Client: What is the target?

Consultant: It is PaaD, a phenylacetic acid degradation protein from the TACK group, possibly just one domain of it.

Client: Here are the sequences, with an antibody Fv as the binder.

Target: MSGDGELKRLFDKFSQDPYCRLLGIRLLELKRGYSKVALRVTEDMLNFHGVAHGGLILSVADAAFAAASNSHNRVAIALNININYRRPVRAGEELVAEAFEESLGRTTALYRVVVRDSAGNVVAICEGLAYRRDEPVVS

Starting Fv: VH: QVQLQQSDAELVKPGASVKISCKASGYTFILDSMHWAKQKPEQGLEWIGYITTFNLDAKYNEKFKGKATLTADKSSSTAYMQLNSLTSEDSAVYFCKRLSLQHWGQGTTLTVSS VL: DIQMTQSPASLSVSVGETVTITCRASENIDIYLAWYQQKQGKSPQLLVYAISRLADGVPSRFSGSGSGTQYSLKINSLQSEDFGSYYCQHHDYNDETFGGGTRLEIK

Co-folded model of the target and the binder:
Amino acid sequence: MSGDGELKRLFDKFSQDPYCRLLGIRLLELKRGYSKVALRVTEDMLNFHGVAHGGLILSVADAAFAAASNSHNRVAIALNININYRRPVRAGEELVAEAFEESLGRTTALYRVVVRDSAGNVVAICEGLAYRRDEPVVS
Amino acid sequence: QVQLQQSDAELVKPGASVKISCKASGYTFILDSMHWAKQKPEQGLEWIGYITTFNLDAKYNEKFKGKATLTADKSSSTAYMQLNSLTSEDSAVYFCKRLSLQHWGQGTTLTVSS
Amino acid sequence: DIQMTQSPASLSVSVGETVTITCRASENIDIYLAWYQQKQGKSPQLLVYAISRLADGVPSRFSGSGSGTQYSLKINSLQSEDFGSYYCQHHDYNDETFGGGTRLEIK
């Protein structure tokens, strides 16, 4: 299995993620241990204060984490994700999340996720811990 | 608090190469891409390209492929742009900037003169 | 490649006037439009992003508007510190293109 062909199949598989499709989260880039995703915030995604719901921002961060943690073609399952919110976001703005692999072990891996708005301001910072299984994500 | 400190002005001869540095502080270097732009006197800004400092991949404006080479050193939080085969058309101020739109370096003036 | 056409190239106005600078994109650029101010000898400073959102610390006399391929920066009640150059920028995740700039001078 070539590395380029495998990564393309992983990209295509993640791009069909049902939850990401439901929310409109788009995978922009995938490399080993790295991902970038984006989402346009709609009026339906706001909390009662009129800014993007914290759960929505977490969902965008989780999508980046999931793509990056599965990028080695070993099934990776989230064990923990934490999030610290730094800036509100309004409807019509773009959320962009990047996941960076901080540590890759045999059975666990640690990721840092940064979520930014359209100007590149940090909206949230996350850390995700993944459990790595031996089965492939794609054949 | 965020600072992008560029190397000093350069005066060089045609045909030479130069390497401009951009030292970053006040943020986590590998979590943001570094972009570069060119500004000739009394002219507009031209985007040159960027380097993703996490994985050191670079992308270039087609106009600058072969002219510019972007690199970075994670341990020193420094990005570099090398310009090759210099001509008078390369005389300009060169800026580094983050993906974050608010943070620009102070600029490095390059003068190519015989 | 997306091209940004900015007008006017220069504008001579007095303190207290209202000015509008325009920028036209070669194709629809959605919300990926920013405006910068640059003082002579300085680096550009962000004024507006996502078409109409003011950057931190930018006075409310600045406003951005537009959609599709047509965008504007408006400066109400011009102040002496507002003279300088202004640039529009298309920016997406990986690509950037600047307009040709507008020099705003004291009449």
């Amino acid at each position: 299995m070539s590395g380029d062909g495998e990564l393309k199949r992983l990209f295509d598989k993640f791009s069909q993620d049902p939850y990401c499709r439901l929310l409109g989260i788009r995978l922009l880039e995938l490399k080993r241990g790295y991902s970038k995703v984006a989402l346009r915030v709609t009026e339906d995604m706001l909390n009662f204060h009129g800014v993007a719901h914290g759960g929505l921002i977490l969902s965008v961060a989780d999508a980046a984490f999931a793509a990056a943690s599965n990028s080695h073609n070993r099934v990776a399952i989230a064990l923990n994700i934490n999030i610290n919110y730094r800036r509100p976001v309004r409807a019509g703005e773009e959320l962009v999340a990047e996941a960076f692999e901080e540590s890759l072990g045999r059975t666990t891996a640690l990721y840092r996720v940064v979520v930014r708005d359209s100007a590149g301001n940090v909206v949230a910072i996350c850390e995700g811990l993944a459990y790595r299984r031996d089965e492939p994500v794609v054949s | 608090q965020v600072q992008l400190q560029q190397s000093d002005a350069e005066l060089v001869k045609p045909g030479a190469s130069v390497k401009i540095s951009c030292k970053a502080s006040g943020y986590t270097f590998i979590l943001d891409s570094m972009h570069w732009a060119k500004q000739k006197p009394e002219q507009g800004l031209e985007w040159i390209g960027y380097i993703t400092t996490f994985n050191l991949d670079a992308k270039y404006n087609e106009k600058f492929k072969g002219k510019a080479t972007l690199t970075a050193d994670k341990s020193s939080s420094t990005a570099y742009m090398q310009l090759n085969s210099l001509t008078s058309e390369d005389s300009a101020v060169y800026f580094c900037k983050r993906l974050s739109l608010q943070h620009w370096g102070q600029g490095t003036t390059l003068t190519v003169s015989s | 490649d997306i091209q940004m056409t900015q007008s006017p190239a220069s504008l001579s106005v007095s303190v207290g006037e209202t000015v509008t600078i325009t920028c036209r994109a070669s194709e629809n650029i959605d919300i990926y439009l920013a405006w910068y101010q640059q003082k002579q000898g300085k680096s550009p400073q962000l004024l507006v992003y996502a078409i109409s959102r003011l950057a931190d610390g930018v006075p409310s006399r600045f406003s951005g508007s537009g959609s599709g391929t047509q965008y504007s920066l408006k400066i109400n009640s011009l102040q002496s510190e507002d003279f300088g150059s202004y640039y529009c920028q298309h920016h997406d995740y990986n690509d950037e293109t600047f307009g040709g700039g507008t020099r705003l001078e004291i009449k």

Where is the site?

Consultant: It covers a face of strands and adjoining loops. The target offers L28, Y34, V96 and F100 among charged residues such as R40, E94 and R116, plus a loop from D117 to N121. Numbering is sequential along each chain, with no antibody scheme. All structures and outcomes here are computed predictions, not assay measurements.

Client: Each round builds on the best design so far, the parent. Is the light-chain Y32F and Y49L variant a stronger or weaker binder?

Consultant: Far weaker, by prediction. In the parent, Y32 hydrogen-bonds to target E94, and Y49 rests against target S118 and A119. The swaps remove both hydroxyls and one ring, but the variant cannot be placed reliably, so the damage is hard to assign.

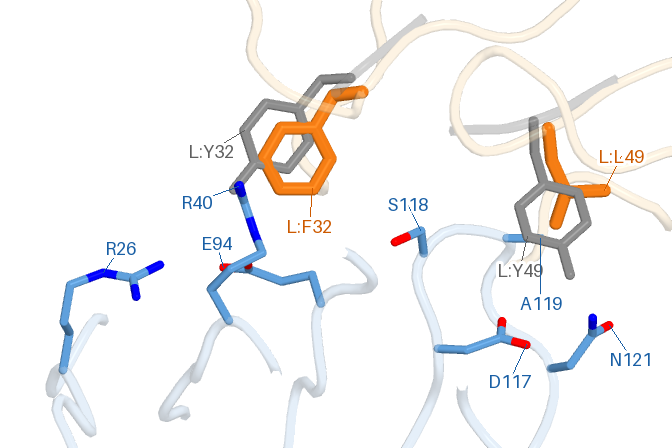
Light-chain Y32F and Y49L overlaid on the parent's pose near target E94, S118 and A119, with old side chains gray, new ones orange and target residues blue. Throughout, dashed lines are the polar contacts of just the one model drawn; the discussion ignores those that don't recur across predictions.

Client: With heavy-chain D32Q and F54L, would you call the result stronger or weaker?

Consultant: Much weaker, as modelled. D32 forms a salt bridge with target R116, and F54 lies against target Y34, F100 and E101. A charge and an aromatic ring go together, and no trustworthy pose emerges.

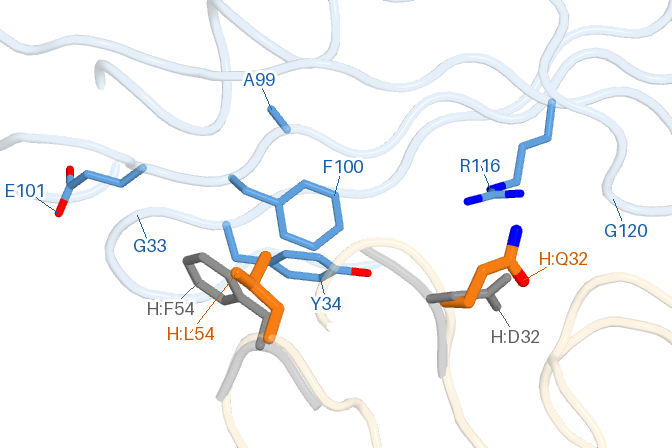
Heavy-chain D32Q and F54L overlaid on the parent's pose near target Y34, F100 and R116.

Client: I'd welcome your opinion on whether heavy-chain D32N and R98Y push affinity up or down.

Consultant: Up, in the prediction, so this becomes the parent. N32 gives up the salt bridge and only grazes target R116 and F100. Y98 hydrogen-bonds to R116, replacing a close approach of like charges, and heavy-chain Q102 gains a bond to target N121. Neither swap can take the credit alone.

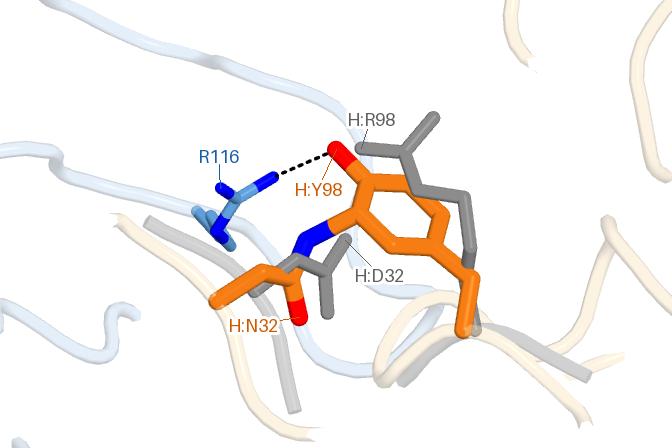
Heavy-chain D32N and R98Y beside target R116.

Client: Is light-chain R53S with Y93R stronger or weaker than this parent?

Consultant: Predicted to be far weaker. R53 has a salt bridge to target E93 and a hydrogen bond to the target's A91 backbone. Y93 covers target L28, A38 and V96 while bonding to E94. Arginine plausibly suits that largely nonpolar patch poorly, though the variant's placement is too uncertain to tell.

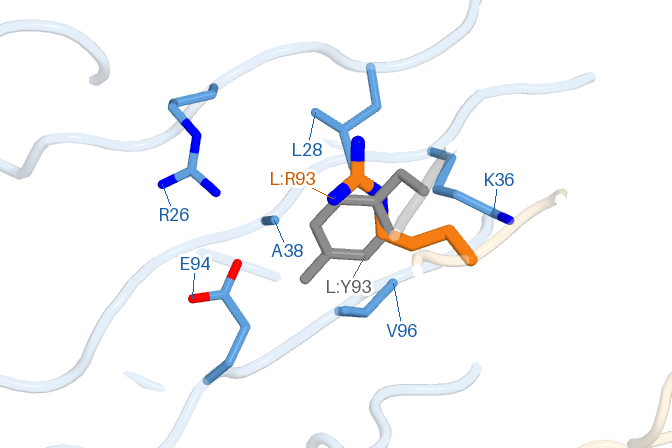
Light-chain Y93R near target L28, A38, E94 and V96.

Client: If heavy-chain L31Q and T53V are made, is the result stronger or weaker?

Consultant: Stronger, as computed, and both carry forward. Like leucine, Q31 touches target F100 and bonds through its backbone to target R116, but it loses contact with target R112. Position 53 makes no lasting contact either way, so the contacts leave the gain unexplained.

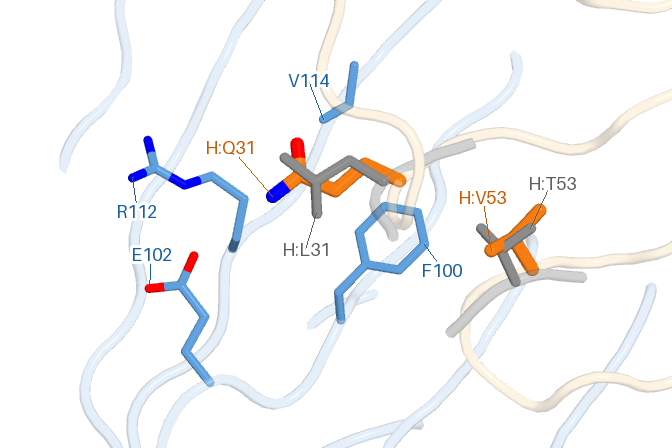
Heavy-chain L31Q and T53V with target F100, R112 and V114.

Client: Does reverting with heavy-chain Q31L push affinity up or down?

Consultant: Neither, the prediction suggests, so Q31 stays. Leucine regains target R112, while light-chain Y93 loses some packing against target E94. Since either residue serves, the previous gain may owe more to heavy-chain V53, perhaps through loop shape.

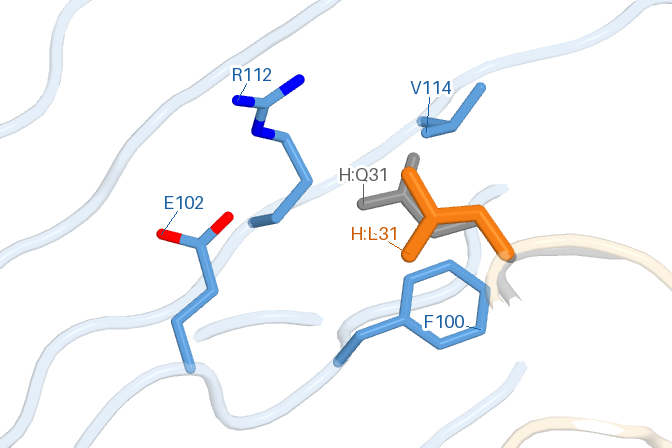
Heavy-chain Q31L beside target F100 and R112.

Client: Is the heavy-chain Q31D and Q102G variant stronger or weaker?

Consultant: Far weaker in the model. The parent's Q102 hydrogen-bonds to target N121 and the A119 backbone, which glycine has no side chain to reach. D31 meanwhile brings a charge to the position facing target F100. With no dependable pose, either could be responsible.

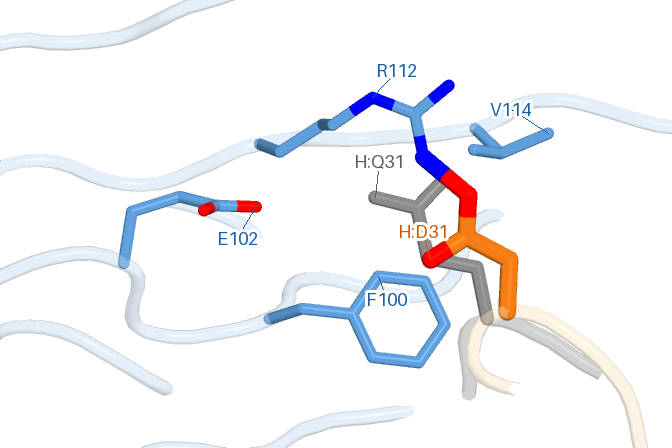
Heavy-chain Q31D near target F100, R112 and V114.

Client: How would you call heavy-chain Y98R, stronger or weaker?

Consultant: Far stronger by prediction, making it the new parent. Y98 by now only brushes target R116. Arginine hydrogen-bonds to the target's G120 backbone, although it sits near the like charge of R116 and heavy-chain Q102 loses its bond to target N121. I infer that reaching the loop backbone outweighs the repulsion in this setting.

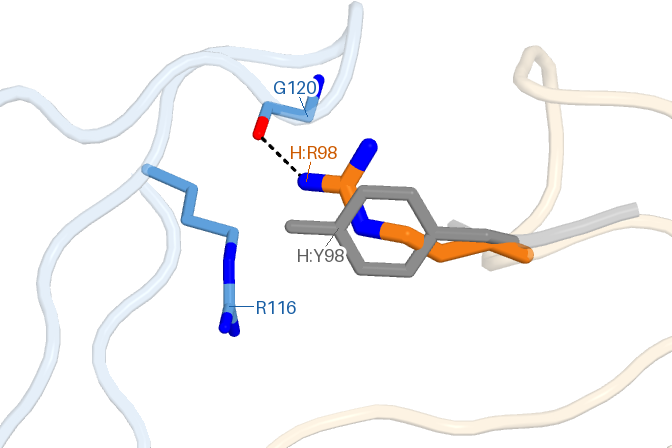
Heavy-chain Y98R beside target R116 and G120.

Client: What is your view of heavy-chain K59Y with light-chain Y49F, up or down?

Consultant: Neither direction, as computed, and the parent stays. Y59 replaces a salt bridge to target E29 with a hydrogen bond. F49 loses the hydrogen bond Y49 now makes to target D117, but lies against D117 and A119. Both retain a partner, which may explain the tolerance.

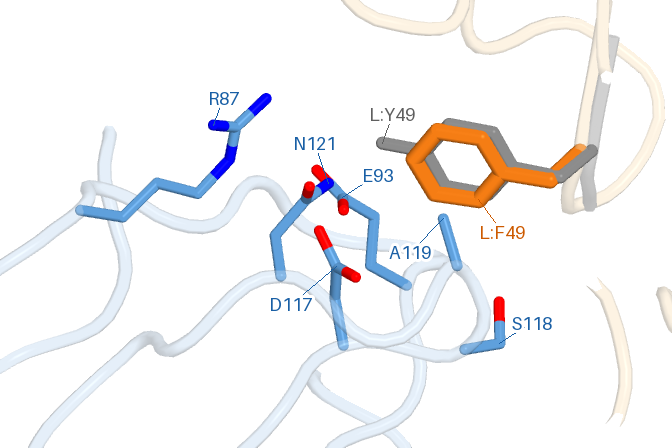
Light-chain Y49F near target D117 and A119.

Client: Is heavy-chain R98G stronger or weaker than the parent?

Consultant: Weaker, the model says. Glycine removes the charge repulsion but also the bond to target G120. The neighbors rearrange: heavy-chain S100 and L101 pick up contacts with that loop, while heavy-chain Q31, L99 and Q102 lose contacts. Arginine seems to help organize this region.

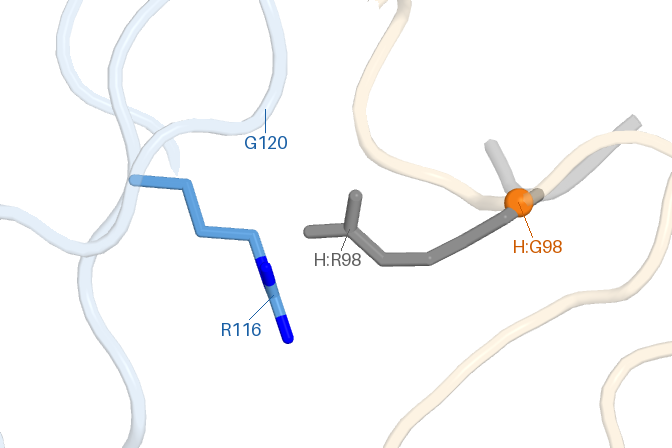
Heavy-chain R98G beside target R116 and G120.

Client: With light-chain D30Q and Y49Q, would the result be stronger or weaker?

Consultant: Much weaker, as predicted. Q30 loses the salt bridge to target R40 and scarcely reaches it. Q49 bonds to target S118 instead of D117. Light-chain R53 shifts from target A91 toward D117, and heavy-chain R98 loses its bond to target G120, so the disturbance seems to spread across both chains.

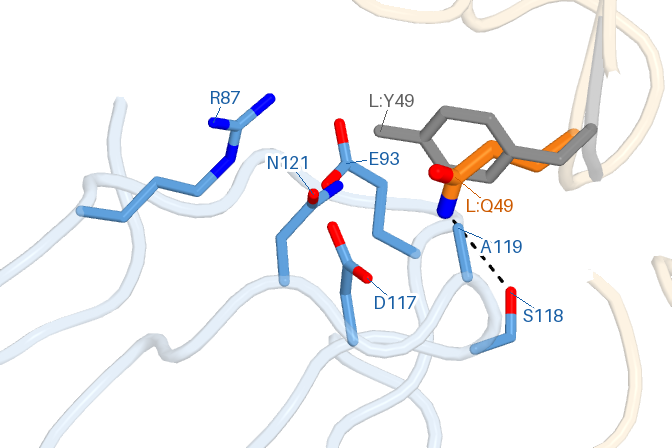
Light-chain Y49Q near target D117, S118 and A119.

Client: Do heavy-chain N32V and light-chain Y93F push affinity up or down?

Consultant: Sharply down, in the prediction. In this parent N32 hydrogen-bonds to target R116, and Y93 to target E94. Neither new side chain can make such a bond. That is a plausible cause, but no credible pose is available to separate them.

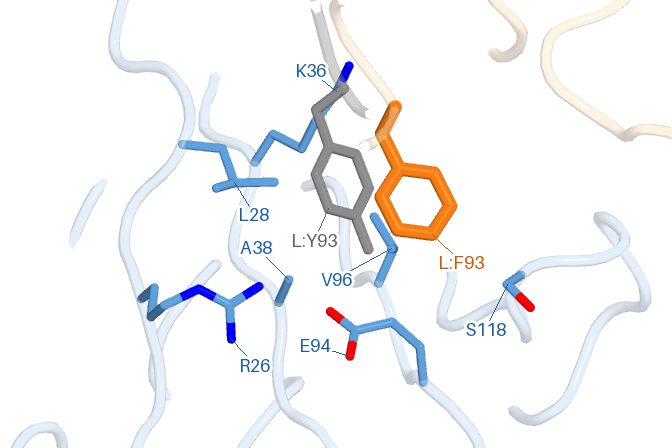
Light-chain Y93F near target L28, E94 and V96.

Client: Is the light-chain R53I variant stronger or weaker?

Consultant: Neither, about on par as modelled, so R53 stays. Isoleucine keeps contact with target E93 but loses the salt bridge and the bond to target A91. It also ends the like-charge approach to target R90, which may offset those losses.

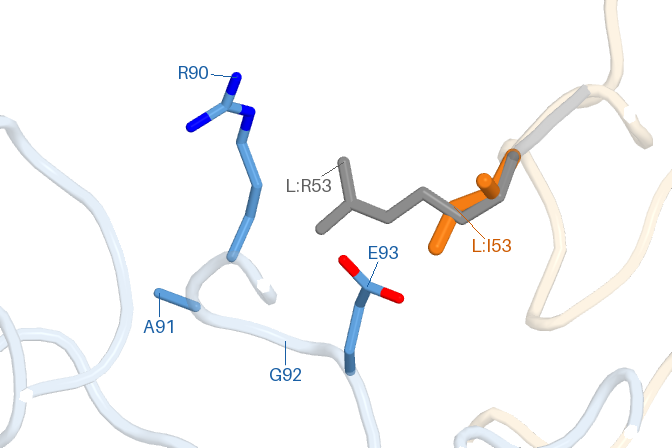
Light-chain R53I beside target R90, A91 and E93.

Client: If heavy-chain Q31D and F54Q are made, would you say stronger or weaker?

Consultant: Far weaker, as computed. D31 adds a salt bridge to target R112 and contact with V114, but Q54 keeps only target F100, losing Y34 and E101. The new charge pair evidently does not rescue the combination.

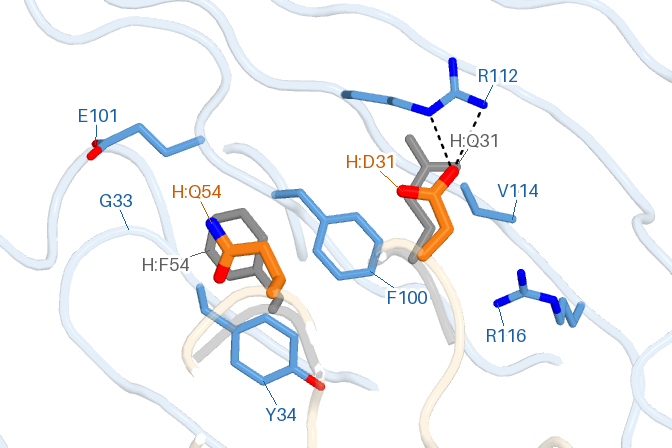
Heavy-chain Q31D and F54Q with target Y34, F100, E101 and R112.

Client: And heavy-chain Q31D with F54M, up or down?

Consultant: Down by prediction, though less steeply. D31 makes the same contacts, and M54 likewise retains only target F100. Only position 54 differs between these two rounds, suggesting that a nonpolar side chain suits this aromatic patch better than an amide. The effect of D31 itself remains unresolved.

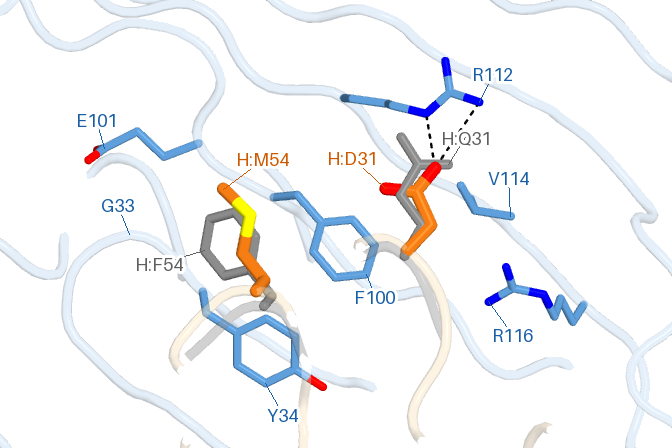
Heavy-chain Q31D and F54M with target Y34, F100, E101 and R112.

Client: Is light-chain Y49T with Y93R stronger or weaker than the parent?

Consultant: Far weaker in the model. T49 trades target D117 and A119 for a bond to S118. R93 keeps only target L28, losing A38, E94 and V96, and the whole pose shifts. Losing both broad rings probably leaves the light chain poorly seated.

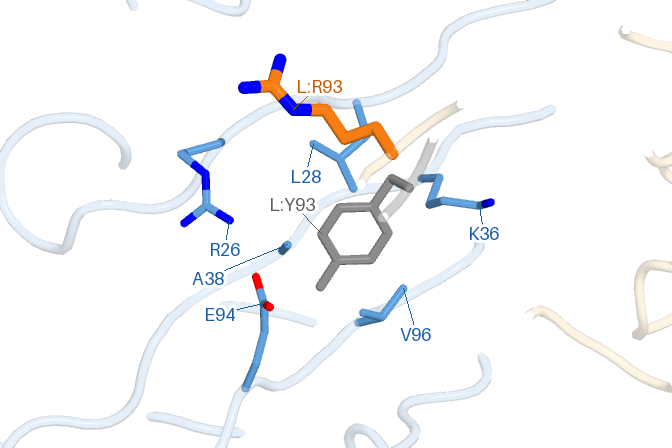
Light-chain Y93R with target L28, A38, E94 and V96.

Client: Would you call heavy-chain F54Y stronger or weaker?

Consultant: Neither; predicted binding is comparable, and F54 stays. Tyrosine keeps target Y34 and F100 and adds a hydrogen bond to the target's E101 backbone. The ring appears to matter more than the hydroxyl.

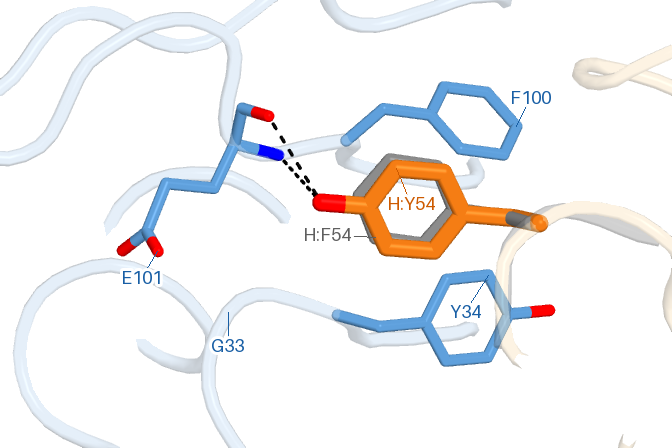
Heavy-chain F54Y beside target Y34, F100 and E101.

Client: Which design is best overall?

Consultant: The parent established by heavy-chain Y98R. It differs from the start by heavy-chain L31Q, D32N and T53V, and is predicted to bind far better, with a confidently modelled interface.

Final Fv: VH: QVQLQQSDAELVKPGASVKISCKASGYTFIQNSMHWAKQKPEQGLEWIGYITVFNLDAKYNEKFKGKATLTADKSSSTAYMQLNSLTSEDSAVYFCKRLSLQHWGQGTTLTVSS VL: DIQMTQSPASLSVSVGETVTITCRASENIDIYLAWYQQKQGKSPQLLVYAISRLADGVPSRFSGSGSGTQYSLKINSLQSEDFGSYYCQHHDYNDETFGGGTRLEIK

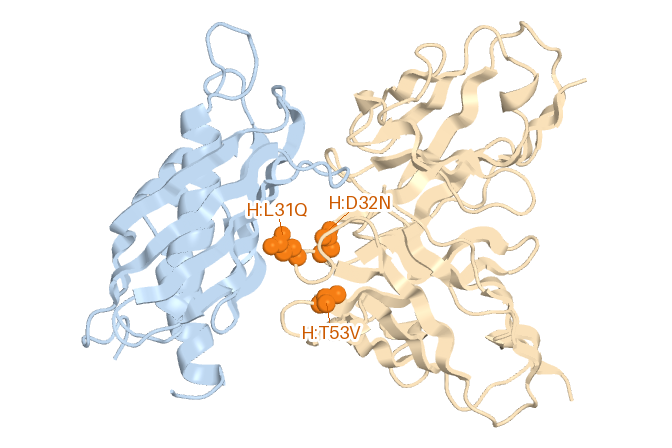
The final complex, with the target pale blue, the binder pale orange and side chains that differ from the start as orange spheres.

Client: So what does this target want?

Consultant: On the heavy chain, the predictions favor an aromatic ring at 54 against target Y34 and F100, asparagine at 32 bonding to target R116, and arginine at 98 reaching the target's G120 backbone. They also favor keeping Q102 on that loop and V53 despite its lack of contacts. Position 31 takes glutamine or leucine.

On the light chain, they favor Y93 over target L28, A38 and V96, hydroxyls from Y32 and Y93 toward target E94, D30 opposite target R40, and a ring at 49 beside target A119. That evidence comes from paired swaps, so it is less certain. Light-chain 53 tolerates isoleucine.

They argue against replacing those rings with nonaromatic side chains, putting glycine at heavy-chain 98, or judging by charge alone: a new salt bridge can accompany weaker predicted binding, and a like-charge neighbor can be worth accepting.